# A nanobody against tRNA (guanine-N(7)-)-methyltransferase

A phenylalanine on a β-strand marks this site on the tRNA (guanine-N(7)-)-methyltransferase from Actinomycetaceae. Near it lie an aspartate, a tyrosine, a loop histidine and one face of a helix.

Target sequence: MTEARHFARTTSFVRRGDRMTRSQEAAWERYRDDFVLEIERSGGMTSVAPDQLIDLDTAFEGVTGDLIVEIGTGTSDQIVHAASERRNDRFLGFEVWRPGIAQGLIKANQAGVSNIRFIQADAEQGLIQLIAEGAAAEVWTFFPDPWQKARHHKRRLVKESFATDVAHVLRDGGVWRLATDWRGYASHMIHVLSEHPDFDVFNEGRYEGRTMTKFESRAEDEGRFAYDLIAYRHPR

Starting nanobody (VHH): QLQLVESGGGLVQAGGSLRLSCTASGSTYAMGWFRQGPGKEREFVAVITWKSGYTYYVDSVKGRFTISRDNAKNTLYLQMNSLKSEDTAVYYCAAIESPNYAFDYWGKGTRVTVSS

This is the structural model for those sequences.
């Protein structure tokens, strides 16, 4: 019990080359042109060349609502669920792990949604290069890799520089929603956000729009809960 | 311990207005309103940061509800206009005092009923 079990996926984007199943490969080939945005690379396959703002009206033709950006979509349960509930809104997912995106294509097709786009990219490199200032209503960062060891804390996604990038792409009064099952990272997120000039951060309880997995449900039965945070973007 | 006392609830017709008040016994970082409708989970309504006065609302009340405060009286207000039947709930005043940024202090609630 002192070695707390965590229910969130901790797959690091540095683990490249994970093989896809046959169904994932088939989904990638069949659906990538419908759902995956191609971008210019500055280097490796998850890199982002500068100054490539996405034309949202073109990318999401026929869908005119709010832009929601999920960073680290994983196997895409959250973004697909949200897109199926909010069909007039635009959902953009950043994910470095191609099998996860392929799973998202399967799920998006099964759900009959067309308001999702994926970018296979490192969000630290791509967020402000691809998304215009003030374009997003919401940014989601659920269960990012906690990098538990102290020597690895510099790898943590949620830090002052990334918070500045999120504040840049969020509209006035937009929200950055975060969740982690690791107490140390929750404390770190609070510290970063409470010190940031462009955010007010709160713990308002569990975000109901965040899907409940069987792993999280089992953890709650054992008295372990996620730490959900919401950071409101100050008006400019 | 920080104490929060709400008042101002009542019965009001749809389209009508009501003003809730909440007095705090001490200093807070932020104060807000939550509500719990019949058979529903408690939900966030609005929050105001106490010193700076920034306000944030759940989407369903934007443009209809206004949160405000009187720092001198340690009093929080919620002006509710254009009320709808789905606004029927017990409204709770809540506060953040400590650096954990969670709403740890709660009033007993004040009931609002919106009749059609």
């Amino acid at each position: 019990m002192t070695e707390a079990r965590h229910f969130a996926r901790t797959t690091s984007f540095v683990r490249r080359g994970d093989r896809m199943t046959r169904s994932q490969e088939a989904a990638w080939e069949r659906y990538r042109d419908d759902f995956v945005l191609e971008i210019e690379r500055s280097g490796g396959m998850t890199s982002v060349a500068p100054d490539q703002l996405i034309d949202l009206d073109t990318a999401f033709e026929g869908v005119t609502g709010d832009l929601i950006v999920e960073i680290g979509t994983g196997t895409s349960d959250q973004i697909v669920h949200a897109a199926s509930e909010r069909r007039n809104d635009r959902f953009l997912g950043f994910e470095v792990w191609r099998p996860g995106i392929a799973q998202g294509l399967i799920k998006a097709n099964q759900a009959g949604v067309s308001n999702i786009r994926f970018i296979q990219a490192d969000a630290e490199q791509g967020l402000i290069q691809l998304i215009a200032e003030g374009a997003a209503a919401e940014v989601w960062t659920f269960f990012p890799d906690p990098w538990q060891k102290a020597r690895h804390h510099k790898r943590r996604l949620v830090k002052e520089s990334f918070a500045t990038d999120v504040a840049h792409v969020l509209r006035d009064g937009g929200v950055w929603r975060l969740a982690t099952d690791w107490r140390g990272y929750a404390s770190h997120m609070i510290h970063v956000l409470s010190e940031h000039p462009d955010f007010d951060v709160f713990n308002e309880g569990r975000y109901e729009g965040r899907t409940m997995t069987k792993f999280e449900s089992r953890a709650e039965d054992e008295g372990r809960f996620a730490y959900d945070l919401i950071a409101y973007r100050h008006p400019r | 311990q920080l104490q929060l006392v709400e008042s101002g609830g009542g019965l009001v017709q749809a389209g009508g207005s009501l003003r809730l008040s909440c007095t705090a016994s001490g200093s807070t970082y932020a104060m807000g309103w939550f509500r719990q409708g019949p058979g529903k989970e408690r939900e966030f309504v609005a929050v105001i940061t106490w010193k700076s006065g920034y306000t944030y609302y759940v989407d369903s009340v934007k443009g209809r509800f206004t949160i405000s405060r009187d720092n001198a009286k340690n009093t929080l207000y919620l002006q509710m206009n254009s009320l709808k039947s789905e606004d029927t709930a017990v409204y709770y005043c809540a506060a953040i005092e400590s650096p954990n940024y969670a709403f740890d202090y709660w009033g007993k609630g004040t009931r609002v009923t919106v009749s059609s």

All structures and binding effects here are computed, and none is an experimental measurement. Residues are numbered sequentially along each chain, without an antibody numbering scheme.

## The strand carrying Asp200 and Phe202

The binder's Val47 rests against target Phe202. What does the extra carbon of V47L do?

The variant ranks worse, so the starting design remains the running best. No reliable bound arrangement is predicted, which may mean that the space beside the ring cannot take a longer side chain.

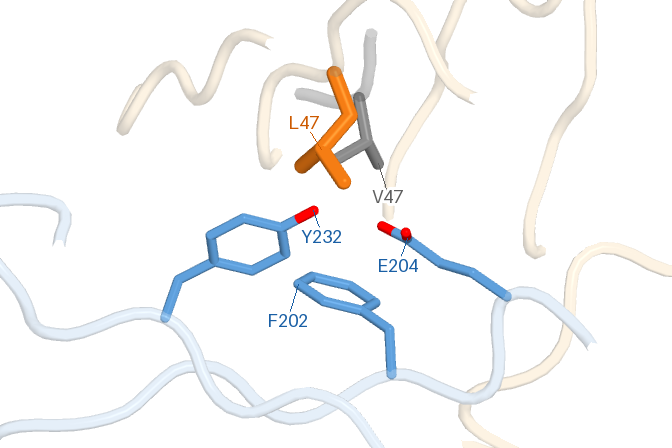
V47L is shown with target Phe202, Glu204 and Tyr232, with the old side chain gray, the new one orange and target residues blue. Only one of the repeated predictions is pictured each time, with dashes for its possible hydrogen bonds; only those that persist from model to model count as bonds in the text.

The binder's Thr49 lies against target Asp200. How does T49V, which trades a hydroxyl for a methyl, fare?

It is predicted to be helpful and is carried forward. Val49 keeps the Asp200 contact and, in this variant, also reaches target Phe202. A nonpolar group of similar size probably suits the ring better.

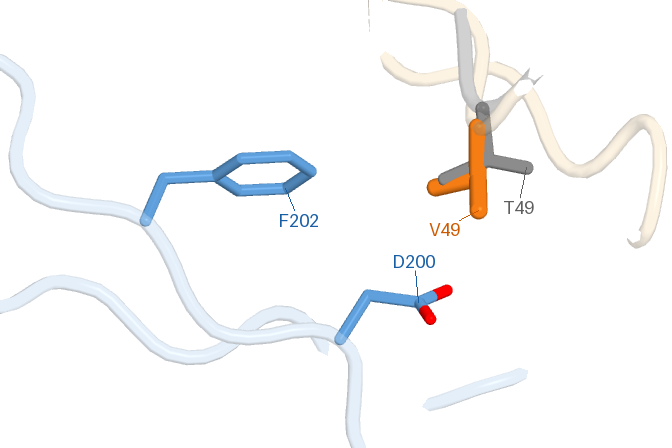
T49V is shown with target Asp200 and Phe202.

## The flanking loops and helix

The binder's Ser52 has no lasting target contact, while its Tyr101 touches target Ile190, Ser194 and Val201 and shares a backbone hydrogen bond with Asn203. What follows from S52R/Y101S?

The pair ranks higher and becomes the running best. Arg52 only grazes target Pro197 and His234, and Ser101 has no regular partner. Elsewhere, binder Phe103 gains contact with target Phe202 as binder Ala102 leaves Asn203. The binder loop may settle more favorably, but neither edit can be credited alone.

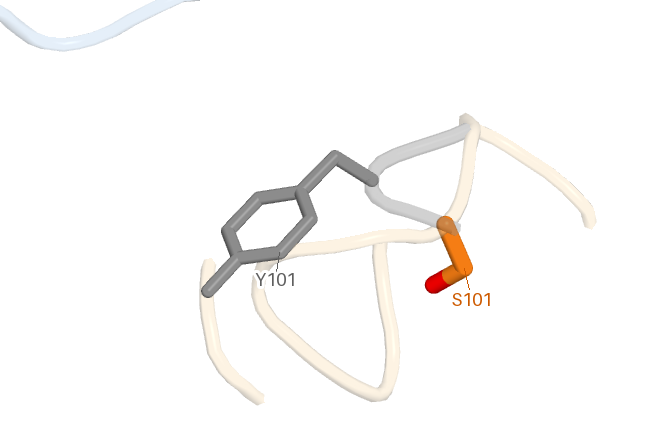
Y101S is shown with the old binder laid onto the new pose and no target residue close enough to draw.

The binder's Arg52 brushes target Pro197 and His234, and its Tyr54 leans on His234. Its Pro99 skims target Ile190 and Ser194, and its Asn100 skims Ile190. How does R52S/Y54R/P99N/N100E compare?

This variant is predicted to bind better, and all four edits are kept, returning position 52 to serine. Arg54 forms a salt bridge with target Asp200 and both touches and hydrogen-bonds to His234. Asn99 just reaches Ser194, while Ser52 and Glu100 make no persistent contact. Charge pairing by Arg54 is a plausible explanation, although this variant does not isolate it.

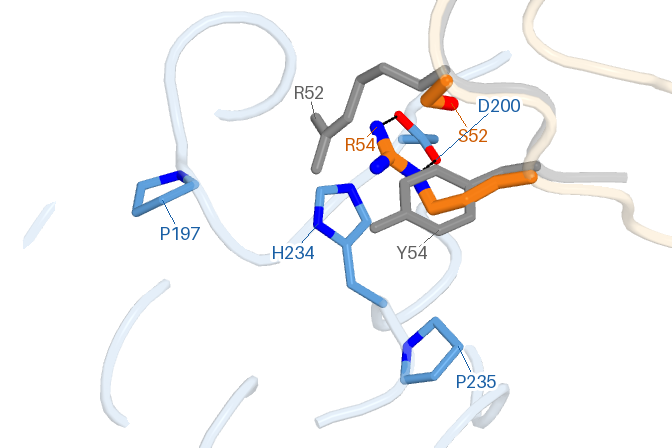
Y54R and R52S are shown with target Pro197, Asp200, His234 and Pro235.

## The patch around Phe202 and Asn203

The binder's Tyr56 hydrogen-bonds to target Asp200 and nestles against Asp200, Phe202 and Tyr232. Its Ile96 and Phe103 also touch Phe202, while its Ser101 is unengaged. What does Y56L/I96W/S101W/F103W do?

It ranks far worse and is discarded. The binder shifts, with Leu56 still on Phe202 and Tyr232 but off Asp200. Trp96 meets target Ile190 and Val201, Trp101 meets Asn203 and Tyr227 with a backbone hydrogen bond to Asn203, and Trp103 finds no stable partner. Binder Tyr29 gains target Ser194 and Val201, hydrogen-bonding to the latter's backbone, while binder Arg54 loses His234. The bulky rings may displace the binder from better contacts, though no single edit can be blamed.

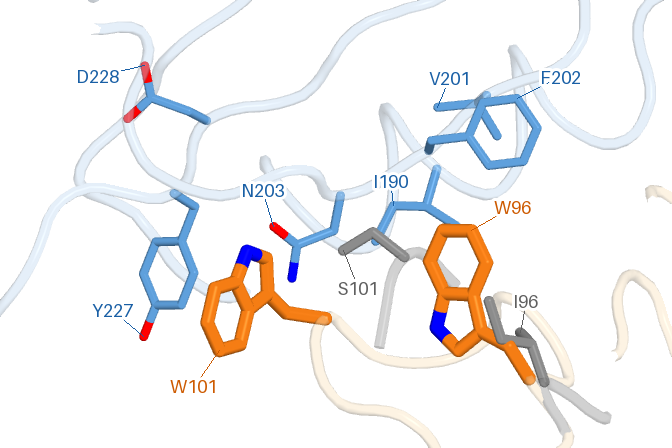
S101W and I96W are shown near target Ile190, Val201, Phe202, Asn203 and Tyr227, with the old binder laid onto the new pose.

Y56M puts a flexible, nonpolar chain where the binder's tyrosine meets target Asp200, Phe202 and Tyr232. What is the effect?

The edit is predicted to be very damaging, and Tyr56 stays. The variant cannot be placed on the target with confidence. Methionine lacks both the flat ring and the hydroxyl, and either loss could matter.

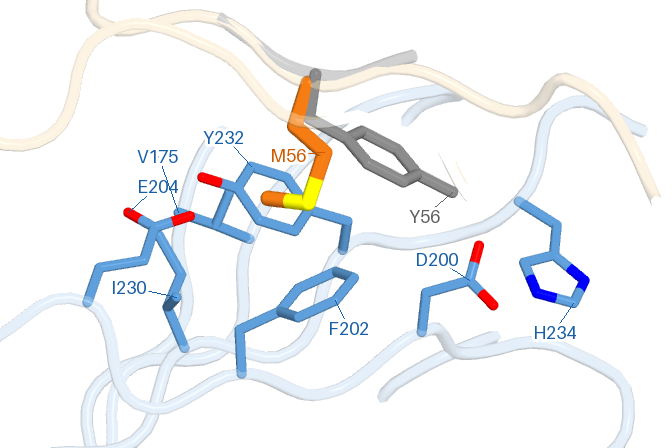
Y56M is laid onto the earlier design's pose, near target Asp200, Phe202, Tyr232 and His234.

The binder's Ile96 sits against target Phe202. What happens when I96K brings a charge here?

The rank is about the same, so the running best keeps Ile96. Lys96 still touches Phe202, probably through its hydrocarbon stem, and hydrogen-bonds to the backbone of target Val201. Binder Asn99 settles on target Ser194, and binder Glu100 touches Ile190 and hydrogen-bonds to His191. The contacts do not explain why these additions bring no gain.

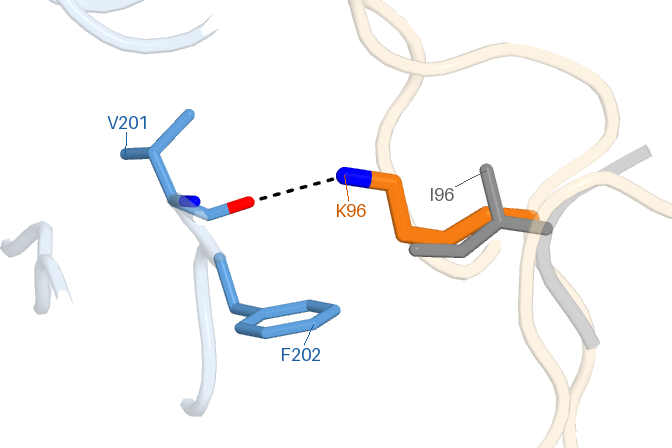
I96K is shown with target Val201 and Phe202.

The binder's Ser101 has no consistent target partner. How does the larger, hydrophobic side chain of S101L fare?

It is predicted to be harmless but brings no clear gain, and Ser101 stays. Leu101 touches target Ile190 and Val201 and restores the backbone hydrogen bond with Asn203. Target Phe202 regains binder Val49, whose contact has lapsed along the way, but loses binder Phe103. These changes may cancel out.

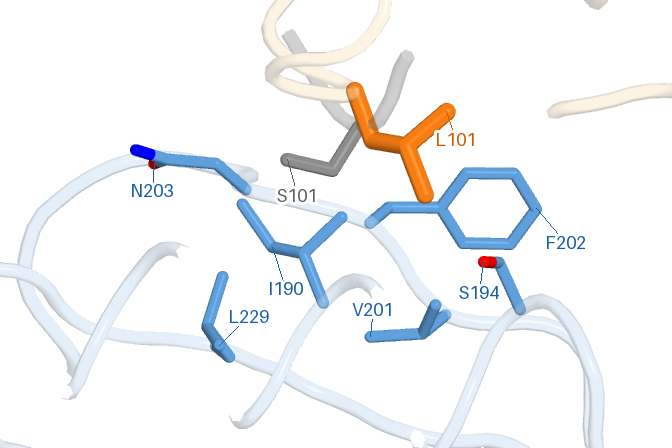
S101L is shown with target Ile190, Ser194, Val201, Phe202, Asn203 and Leu229.

The binder's Ala102 makes only glancing contact with target Asn203. What does A102P change?

This variant ranks better and becomes the running best. Pro102 has no sustained target contact, but binder Glu100 now lies against target His191 and hydrogen-bonds to it, while also approaching the like-charged Glu195. Proline restricts the backbone and may hold the loop in a useful shape. The hydrogen bond alone is a doubtful explanation, since it also appears with I96K.

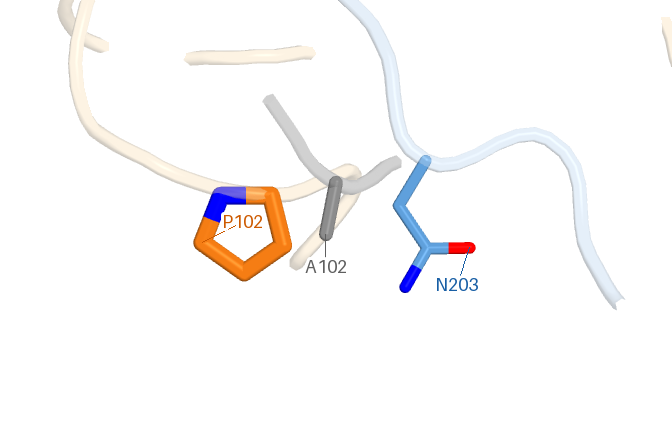
A102P is shown with target Asn203.

## Asp200 and its surroundings

The binder's Tyr56 hydrogen-bonds to target Asp200 and lies against Phe202 and Tyr232. How does Y56R, a positive charge beside that aspartate, compare?

It ranks far lower and is dropped. No dependable complex emerges. Arginine can pair with a carboxylate in principle, but it probably cannot reproduce tyrosine's fit against the aromatic residues.

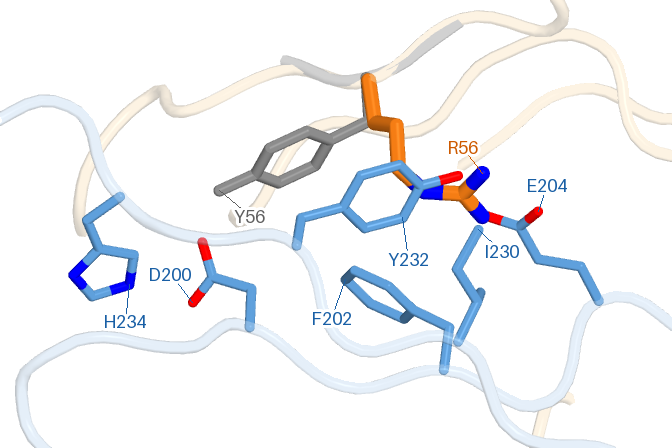
Y56R is laid onto the earlier design's pose, near target Asp200, Phe202, Tyr232 and His234.

The binder's Arg54 makes a salt bridge with target Asp200 and a hydrogen bond with His234. What does R54H do?

Predicted binding is much worse, so Arg54 is retained. His54 hydrogen-bonds to Asp200 and still touches His234, and binder Asn99 gains target Ser194, but the salt bridge and the hydrogen bond to His234 are gone. Histidine is shorter and mostly neutral, which suggests that this position needs arginine's reach and charge.

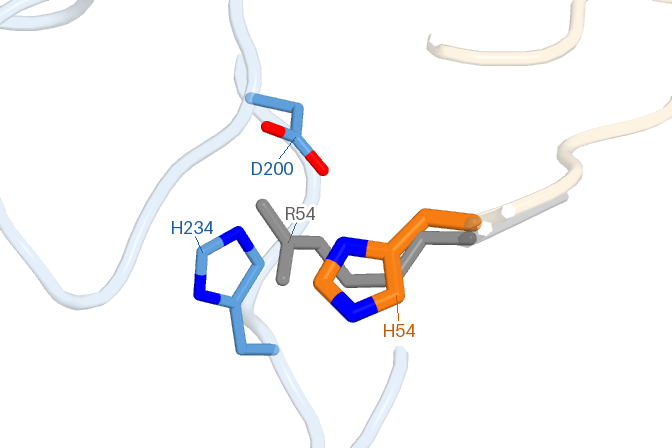
R54H is shown with target Asp200 and His234.

The binder's Tyr29 grazes target Asp200, its Arg54 links Asp200 and His234, its Ile96 touches Phe202, and its Glu100 bonds to His191 near Glu195. What comes of Y29T/R54T/I96Y/E100W?

The combination is predicted to be very harmful and is not kept. Thr29 is disengaged, Thr54 hardly reaches Asp200, and Tyr96 only brushes Phe202. Trp100 rests on target Arg183 and Ile190, while binder Ala30 and Pro102 pick up Phe202 and Asn203 respectively. Given R54H, the lost salt bridge probably contributes, though the other edits may too.

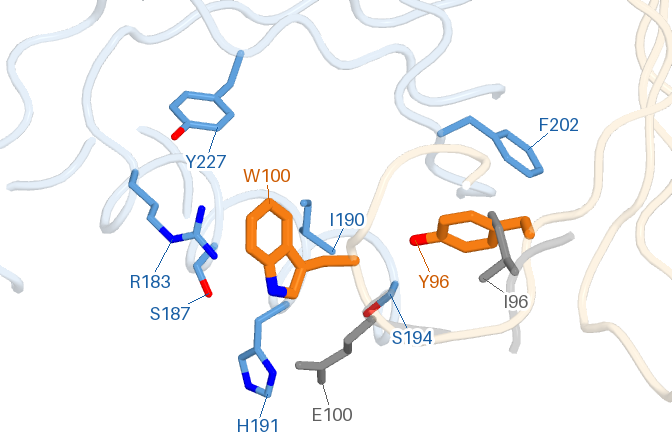
E100W and I96Y are shown with target residues including Arg183, Ile190, His191 and Phe202.

The binder's Tyr56 offers its ring to target Phe202 and Tyr232 and a hydrogen bond to Asp200. What happens when Y56F removes just the hydroxyl?

The variant ranks far worse, leaving the running best unchanged. It has no convincing placement on the target. Because the ring is preserved, the result points to the hydroxyl and its likely bond with Asp200 as an anchor, consistent with the other replacements here.

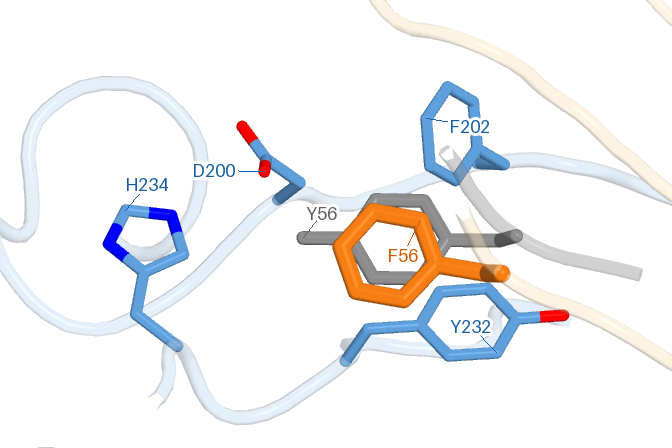
Y56F is laid onto the earlier design's pose, with target Asp200, Phe202, Tyr232 and His234.

The binder's Tyr29 lightly touches target Asp200. What does the positive charge of Y29R bring?

It ranks lower, and Tyr29 stays. Arg29 forms no lasting target contact. Binder Asn99 gains target Ser194, and binder Glu100 is no longer close to Glu195. These contacts do not explain the decline, so tyrosine may have a role in shaping its own loop.

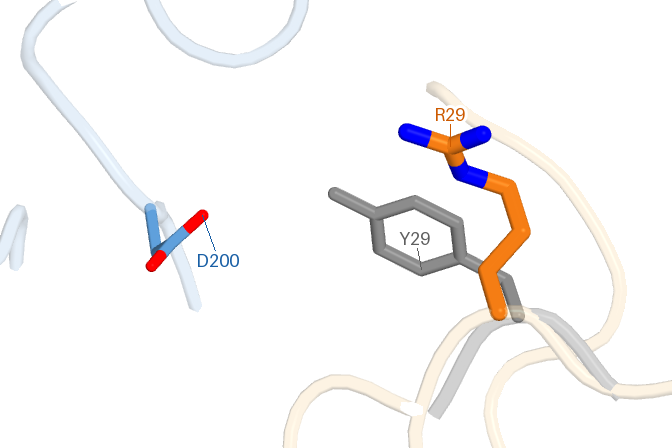
Y29R is shown with target Asp200.

## The whole interface

The overall best design carries T49V/Y54R/P99N/N100E/Y101S/A102P. It ranks far better than the start, and its interface is predicted with confidence.

Final sequence: QLQLVESGGGLVQAGGSLRLSCTASGSTYAMGWFRQGPGKEREFVAVIVWKSGRTYYVDSVKGRFTISRDNAKNTLYLQMNSLKSEDTAVYYCAAIESNESPFDYWGKGTRVTVSS

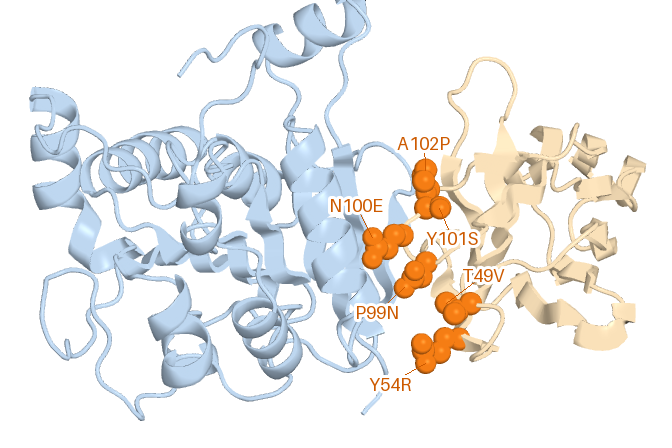
The final complex is shown with the target pale blue, the binder pale orange and side chains that differ from the start as orange spheres.

The predictions favor a binder organized around target Asp200 and Phe202. Binder position 56 calls for tyrosine, which combines a ring against Phe202 and Tyr232 with a hydrogen bond to Asp200. Position 54 calls for arginine, long and charged enough to link Asp200 and His234. The binder's nonpolar Val47, Ile96 and Phe103 surround Phe202, with Val49 beside Asp200 and Phe34 and Phe44 against target Glu204.

In the binder loop facing the helix, the predictions favor Pro102, with Glu100 meeting target His191. Lysine at 96 and leucine at 101 are tolerated, but their extra contacts bring no predicted advantage. The predictions argue against replacing Tyr56 or Arg54, lengthening Val47 to leucine, placing arginine at 29, or adding several bulky rings while removing one of those anchors.